# Mutating a minibinder against an AsnC family protein

Target, an AsnC family protein: MVRAYTVIDTGAGTSTAVCESIRALDGVAEAHVVGGEFDIVAELEGDHTHDLQRTLTAGIRTIEDVGTTRTYVCLE

Starting minibinder: GPSSGRIYLQIEYDPNSSDPRDIRVNLVRANDVADVLRGRQPPAPSAAAMVANARANGLSDEEIERAMAEARELFPDDPDFQRFFQ

Co-folded model of the target and the binder:
């Protein structure tokens, strides 16, 4: 089990819809709209690191109105 | 080495740039995820700058070397990520 945390910036007025889309992706354990520098925080989980890569690259980053993402992967 | 906290790989992508070098990376130590998410240090535009940031934040050279070796294996099929470590 590997975990990562991603903070996501979204287009103006889109954070709720984008958060629901992120929450629906495989490999996303939680996602919440937040206040602050970024609009969404998501917790990613997978069996292997390539699962995290797929969720981030093919999932989250392909959603319309997703802007900057900053991902934190805990190293051993 | 320093005893507390875990080392996180911090990776930032900006989809509004067409430049594949817009990946930025840091190594950060934190005691828990809440602390890492509160951090405001901007991630580095190059491996050399990432190492400089890590040293400034108190990581030893041994910790940095080990973390970079692990990081290079994280996303082996992401050519933009792999290019950062070249």
């Amino acid at each position: 089990m590997v975990r990562a945390y991603t903070v996501i910036d979204t287009g103006a007025g889109t954070s709720t819809a984008v958060c629901e889309s992120i929450r629906a992706l495989d490999g996303v354990a939680e996602a919440h709209v937040v206040g602050g520098e970024f609009d969404i925080v998501a917790e990613l989980e997978g069996d292997h690191t390539h699962d995290l890569q797929r969720t981030l690259t093919a999932g989250i980053r392909t959603i319309e109105d997703v802007g900057t993402t900053r991902t934190y992967v805990c190293l051993e | 080495g320093p005893s507390s906290g875990r080392i996180y790989l911090q990776i930032e992508y900006d989809p509004n740039s067409s430049d594949p070098r817009d990946i930025r990376v840091n190594l950060v130590r934190a005691n828990d995820v809440a602390d890492v998410l509160r951090g405001r240090q901007p991630p580095a535009p190059s491996a050399a700058a990432m190492v400089a940031n890590a040293r400034a934040n108190g990581l030893s050279d041994e910790e940095i070397e080990r973390a970079m070796a692990e990081a290079r294996e994280l996303f082996p099929d992401d050519p933009d990520f792999q290019r950062f470590f070249q």

All structures and binding effects described here came from computation, not measurement.

## Design 1: Q10L and Y13Q

Consider Q10L with Y13Q. Predicted affinity fell sharply relative to the reference, the best design so far and here the starting binder. On the binder's first strand, Leu10 still lay against target Arg70 and Tyr72 but could not form Gln10's hydrogen bond to Tyr72. Gln13 lost Tyr13's packing on target Arg61 and its backbone pairing with Thr69, suggesting that this end of the strand had loosened.

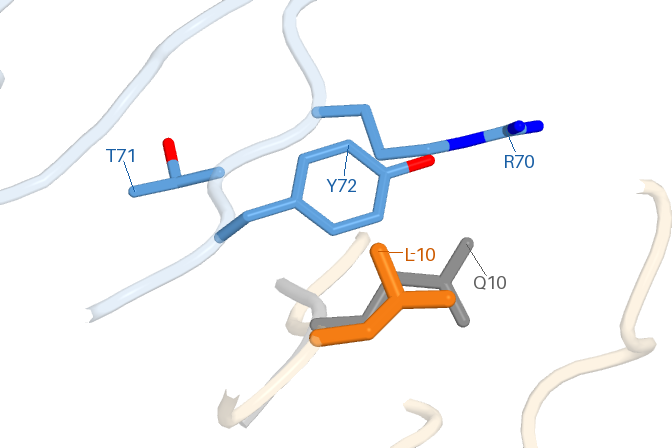
Q10L beside target Arg70, Thr71 and Tyr72, with the old side chain gray, the new one orange and target residues blue. Throughout, dashed lines are the polar contacts of just the one model drawn; the text follows the consensus of the predictions, so the two can differ.

## Design 2: R6V and R40Y

The R6V/R40Y variant was predicted to bind far worse. Both positions lie in binder loops, where Arg6 had rested on target Cys74 and Arg40 had formed a salt bridge with target Glu37. Uncharged tyrosine cannot replace that bridge, but without a reliable model of the complex, the cause remained uncertain.

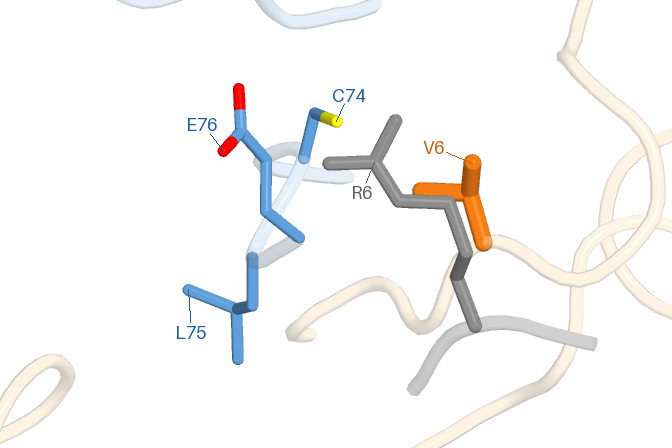
R6V near target Cys74, Leu75 and Glu76.

## Design 3: P43T and F75P

The P43T/F75P variant was expected to bind much less avidly than the reference. In the binder's loops, Pro43 had only grazed target Arg70, whereas Phe75 had nestled against Leu52 and Gln53. Proline removes the aromatic ring and constrains the backbone, a plausible cost, though the variant's placement was unreliable.

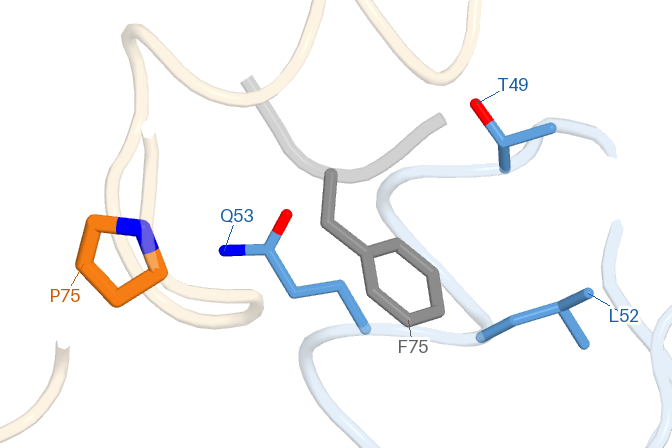
F75P overlaid on the earlier design's pose, with target Thr49, Leu52 and Gln53.

## Design 4: I7R and Y13F

For I7R with Y13F, we would expect far weaker binding. Binder Ile7 and Tyr13 had paired their backbones with target Leu75 and Thr69, respectively. Adding a charge at one end of the strand or removing a hydroxyl at the other may have upset this pairing, but no dependable complex emerged.

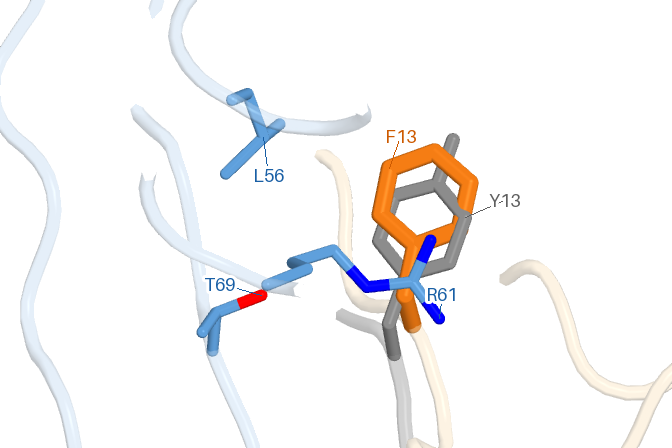
Y13F near target Leu56, Arg61 and Thr69.

## Design 5: L27I

The mutation was L27I, and the binder's predicted hold was neither tighter nor looser. Leu27, on its second strand, had only brushed target Leu75, and isoleucine made no persistent contact. Binder Val36 gained a backbone hydrogen bond to target Tyr72, without evident benefit.

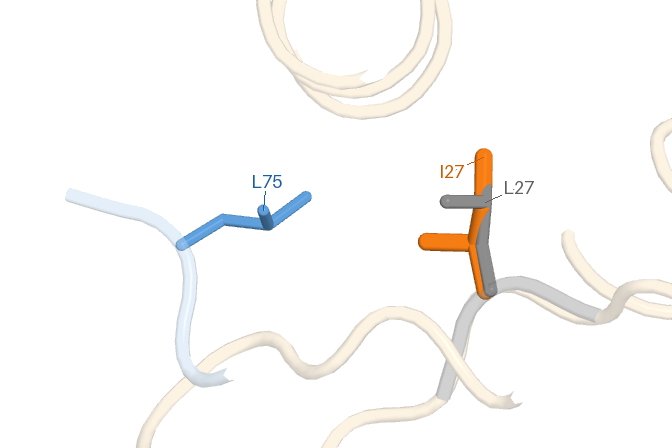
L27I near target Leu75.

## Design 6: E12Q and F75Y

E12Q with F75Y was evaluated, and the prediction was unfavorable. Binder Gln12 replaced the salt bridge to target Arg70 with a hydrogen bond. The more polar Tyr75 kept target Gln53 but exchanged Leu52 for Thr49. Binder Asp78 gained a hydrogen bond to Gln53, while binder Leu74 lost touch with target Val73. Either mutation could have been responsible.

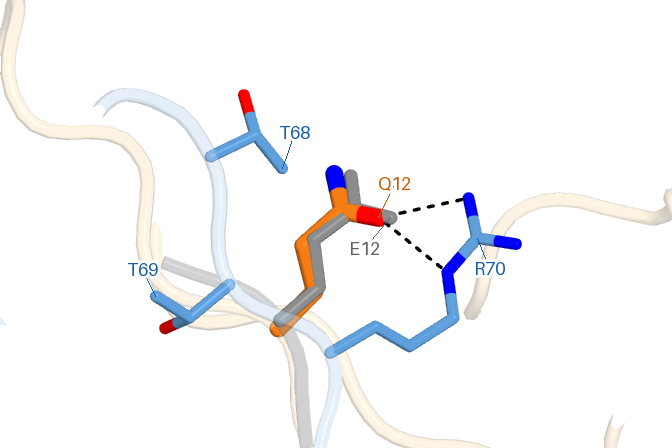
E12Q beside target Thr68, Thr69 and Arg70.

## Design 7: D14E and E70D

Consider D14E with E70D, which left predicted affinity about the same. In a binder loop, the longer Glu14 reached target Thr68 with a hydrogen bond. On the third helix, the shorter Asp70 lost a hydrogen bond to target Glu76's backbone and most contact with Leu75. The effects may have cancelled, or both been small.

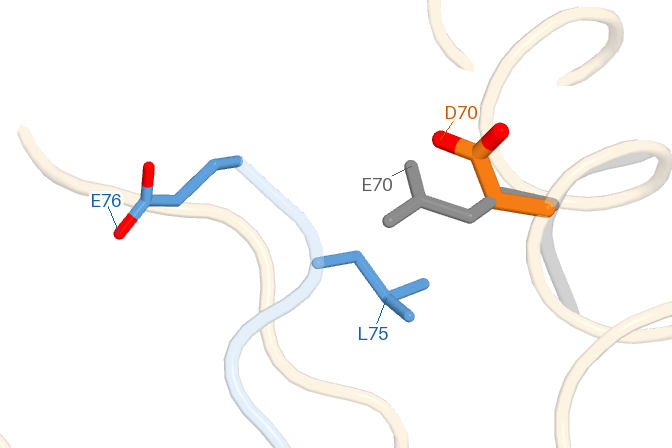
E70D near target Leu75 and Glu76.

## Design 8: V33W

The V33W variant was predicted to bind about as well as the reference. Val33, on the binder's first helix, had touched target Tyr5, and tryptophan spread onto Tyr72, Val73 and Cys74 too. The contacts do not explain why this wider coverage brought no gain.

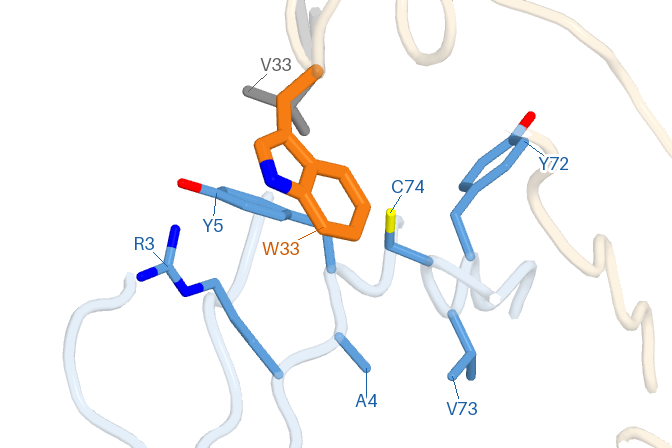
V33W with target Arg3, Ala4, Tyr5, Tyr72, Val73 and Cys74.

## Design 9: Y8W

The Y8W variant was predicted to bind more avidly than the reference. On the binder's first strand, Tyr8 had covered target Val73 and Cys74. Tryptophan kept these and reached Tyr5 and Tyr72, so its larger ring presumably buried more of this aromatic patch. Trp33 had touched the same residues without benefit, suggesting that a ring's placement matters. Y8W was carried forward as the new reference.

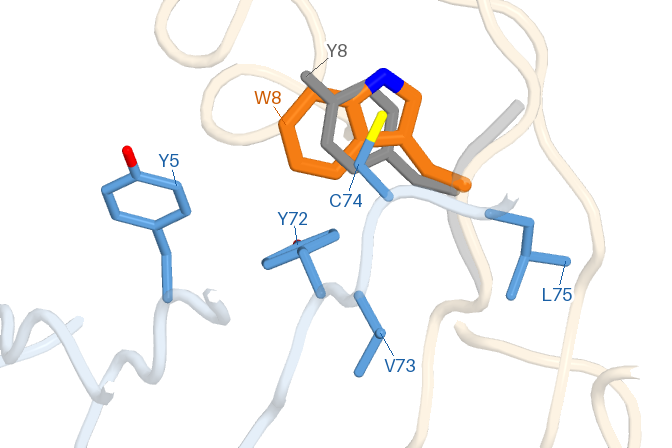
Y8W with target Tyr5, Tyr72, Val73, Cys74 and Leu75.

## Design 10: Q41P and L74M

For Q41P with L74M, we would expect much weaker binding. Loop residue Gln41 had no lasting target contact, and proline merely skimmed target Glu37. On the binder's third helix, Met74 preserved leucine's backbone hydrogen bond to target Thr49 and its packing on Thr49 and Val73. These contacts leave the large drop unexplained.

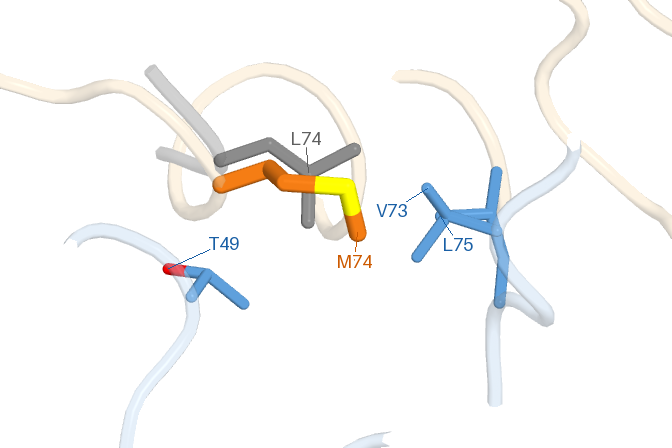
L74M near target Thr49, Val73 and Leu75.

## Design 11: V36S and L37M

The mutations were V36S and L37M, and the predicted hold was tighter. Both first-helix positions had simply leaned on target Tyr72. Ser36 added a side-chain hydrogen bond to it and backbone bonds to Arg70 and Tyr72. Flexible Met37 extended to target Tyr5 and Val7, and its backbone also bonded to Tyr72.

Nearby, binder Val33 moved from Tyr5 to Tyr72, Gly39's backbone bonded to target Arg70, and Arg40 packed against target Glu37. The helix end apparently settled closer, though neither mutation could be credited alone. Both joined Y8W in the reference.

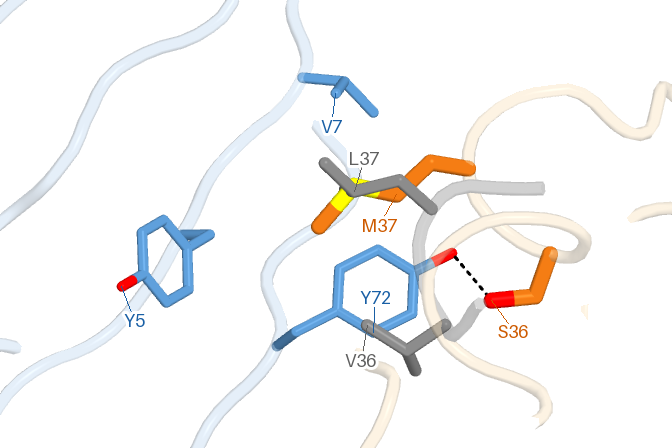
L37M and V36S with target Tyr5, Val7 and Tyr72.

## Design 12: Y13L

Y13L was evaluated, and the prediction was unfavorable. Leucine retained the packing on target Arg61 and the backbone pairing with Thr69. Elsewhere, binder Gln41 lost a backbone hydrogen bond to target Arg70, and binder Asp78 left target Gln53. Tyrosine may seat the binder better than a smaller aliphatic side chain does.

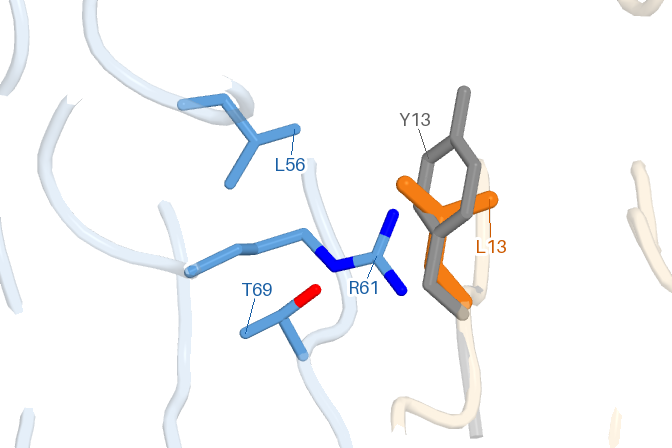
Y13L near target Leu56, Arg61 and Thr69.

## Design 13: M37L and R40P

Consider M37L with R40P, which lowered predicted affinity. Binder Leu37 kept target Val7 and Tyr72 but fell short of Tyr5. Pro40 gave up the salt bridge and most packing with target Glu37, and binder Gln41 lost its bond to target Arg70. The missing charge and a stiffer loop could both have contributed, as could the shorter leucine.

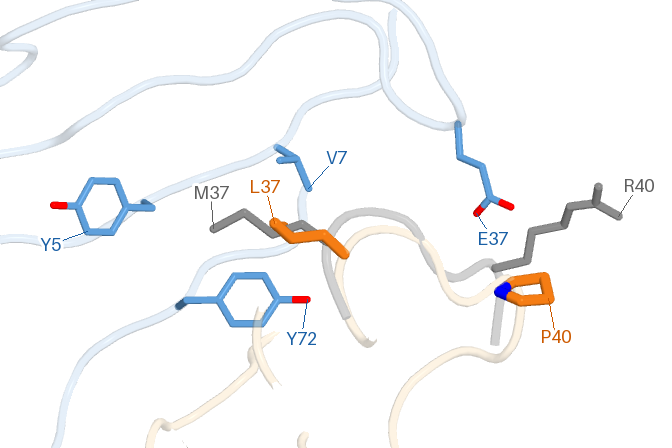
M37L and R40P with target Tyr5, Val7, Glu37 and Tyr72.

## Design 14: A71K and F75I

The A71K/F75I variant was predicted to bind far worse. Ala71, on the binder's third helix, had scarcely met target Leu75, while binder Phe75 had rested on Thr49 and Gln53. A long, charged lysine might crowd the site, and isoleucine lacks a flat ring, but the modelled complex was too uncertain to tell.

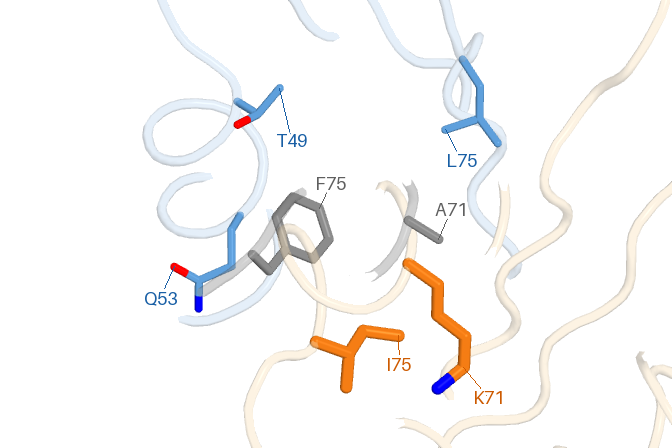
F75I and A71K overlaid on the earlier design's pose, with target Thr49, Gln53 and Leu75.

## Design 15: E12Q

The E12Q variant was expected to bind about as well as the reference. Binder Gln12 stayed on target Thr68 and hydrogen-bonded to Arg70 in place of the salt bridge and packing there, while Met37 slipped off target Tyr5. The charge thus seemed dispensable, pointing to F75Y as the liability in Design 6, although the reference had since changed.

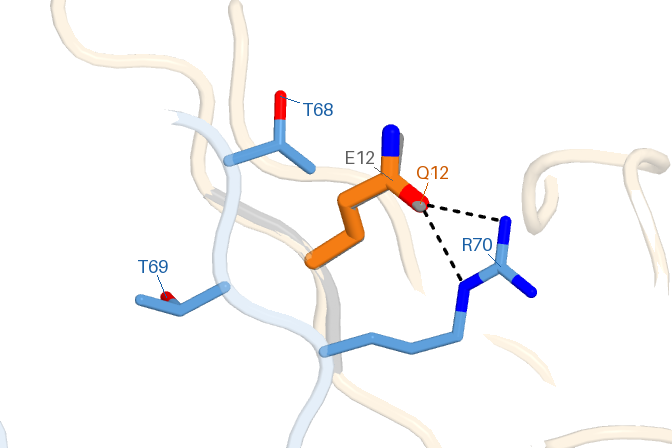
E12Q beside target Thr68, Thr69 and Arg70.

## Design 16: W8M and Y13Q

For W8M with Y13Q, we would expect far weaker binding. Binder Met8 kept target Tyr72, Val73 and Cys74 but lost Tyr5. Gln13 retained its contacts with target Arg61 and Thr69 this time, adding a backbone hydrogen bond to Arg61. Losing both aromatic rings plausibly cost more than that bond returned.

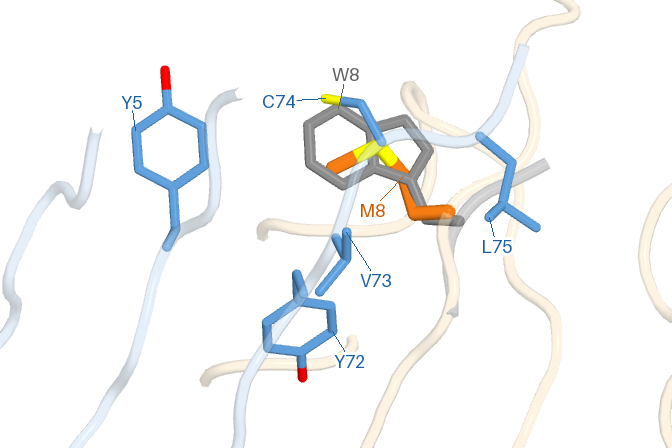
W8M with target Tyr5, Tyr72, Val73, Cys74 and Leu75.

## Design 17: Q10E and E70D

The mutations were Q10E and E70D, and the predicted hold was essentially unchanged. Binder Glu10, shaped like glutamine, kept the packing on target Arg70 and Tyr72 and the hydrogen bond to Tyr72. Asp70 stayed on target Leu75 but lost Glu76, and binder Met37 left target Tyr5. As in Design 7, the bond to Glu76 appeared expendable.

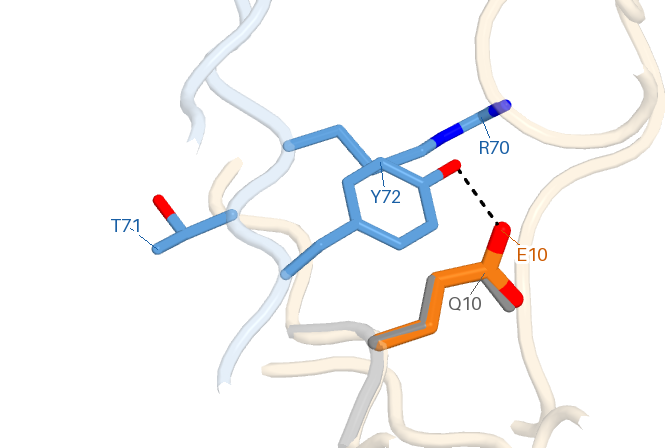
Q10E beside target Arg70, Thr71 and Tyr72.

## Design 18: I7Y and I11D

I7Y with I11D was evaluated, and the prediction was strongly unfavorable. Binder Ile7 and Ile11 had paired their backbones with target Leu75 and Thr71, respectively. Aspartate suits strands poorly and is costly to bury, and tyrosine adds bulk. Either might have disrupted the pairing, though no trustworthy complex was obtained.

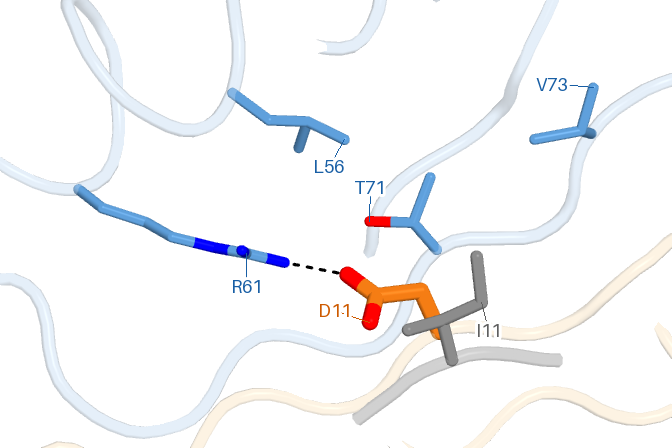
I11D near target Leu56, Arg61, Thr71 and Val73.

## What the target wants

The best binder was Design 11, carrying Y8W, V36S and L37M. It had a confidently modelled interface and was predicted to bind far better than the start.

Final sequence: GPSSGRIWLQIEYDPNSSDPRDIRVNLVRANDVADSMRGRQPPAPSAAAMVANARANGLSDEEIERAMAEARELFPDDPDFQRFFQ

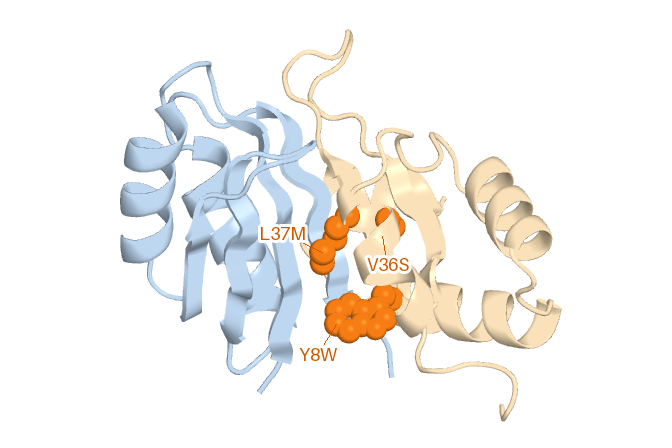
The final complex, with the target pale blue, the binder pale orange and side chains that differ from the start as orange spheres.

The predictions favor a binder strand whose Ile7, Leu9, Ile11 and Tyr13 pair with the backbone of target Leu75, Val73, Thr71 and Thr69. Along that strand, they favor tryptophan at 8 to cover the target's Tyr5 and Tyr72 patch, a hydrogen-bonding glutamine or glutamate at 10, either of those at 12, and tyrosine at 13 against target Arg61. On the first helix, they favor small, polar Ser36 together with long, hydrophobic Met37 over target Tyr72.

The predictions also support keeping binder Arg40 opposite target Glu37, and binder Leu74 and Phe75 against the target helix bearing Thr49 and Gln53, although these were only changed alongside other mutations. Binder positions 14, 27, 33 and 70 appeared more forgiving. Avoid shrinking Tyr13 and, more tentatively, placing charges at 7, 11 or 71 or prolines at 40, 41 or 75.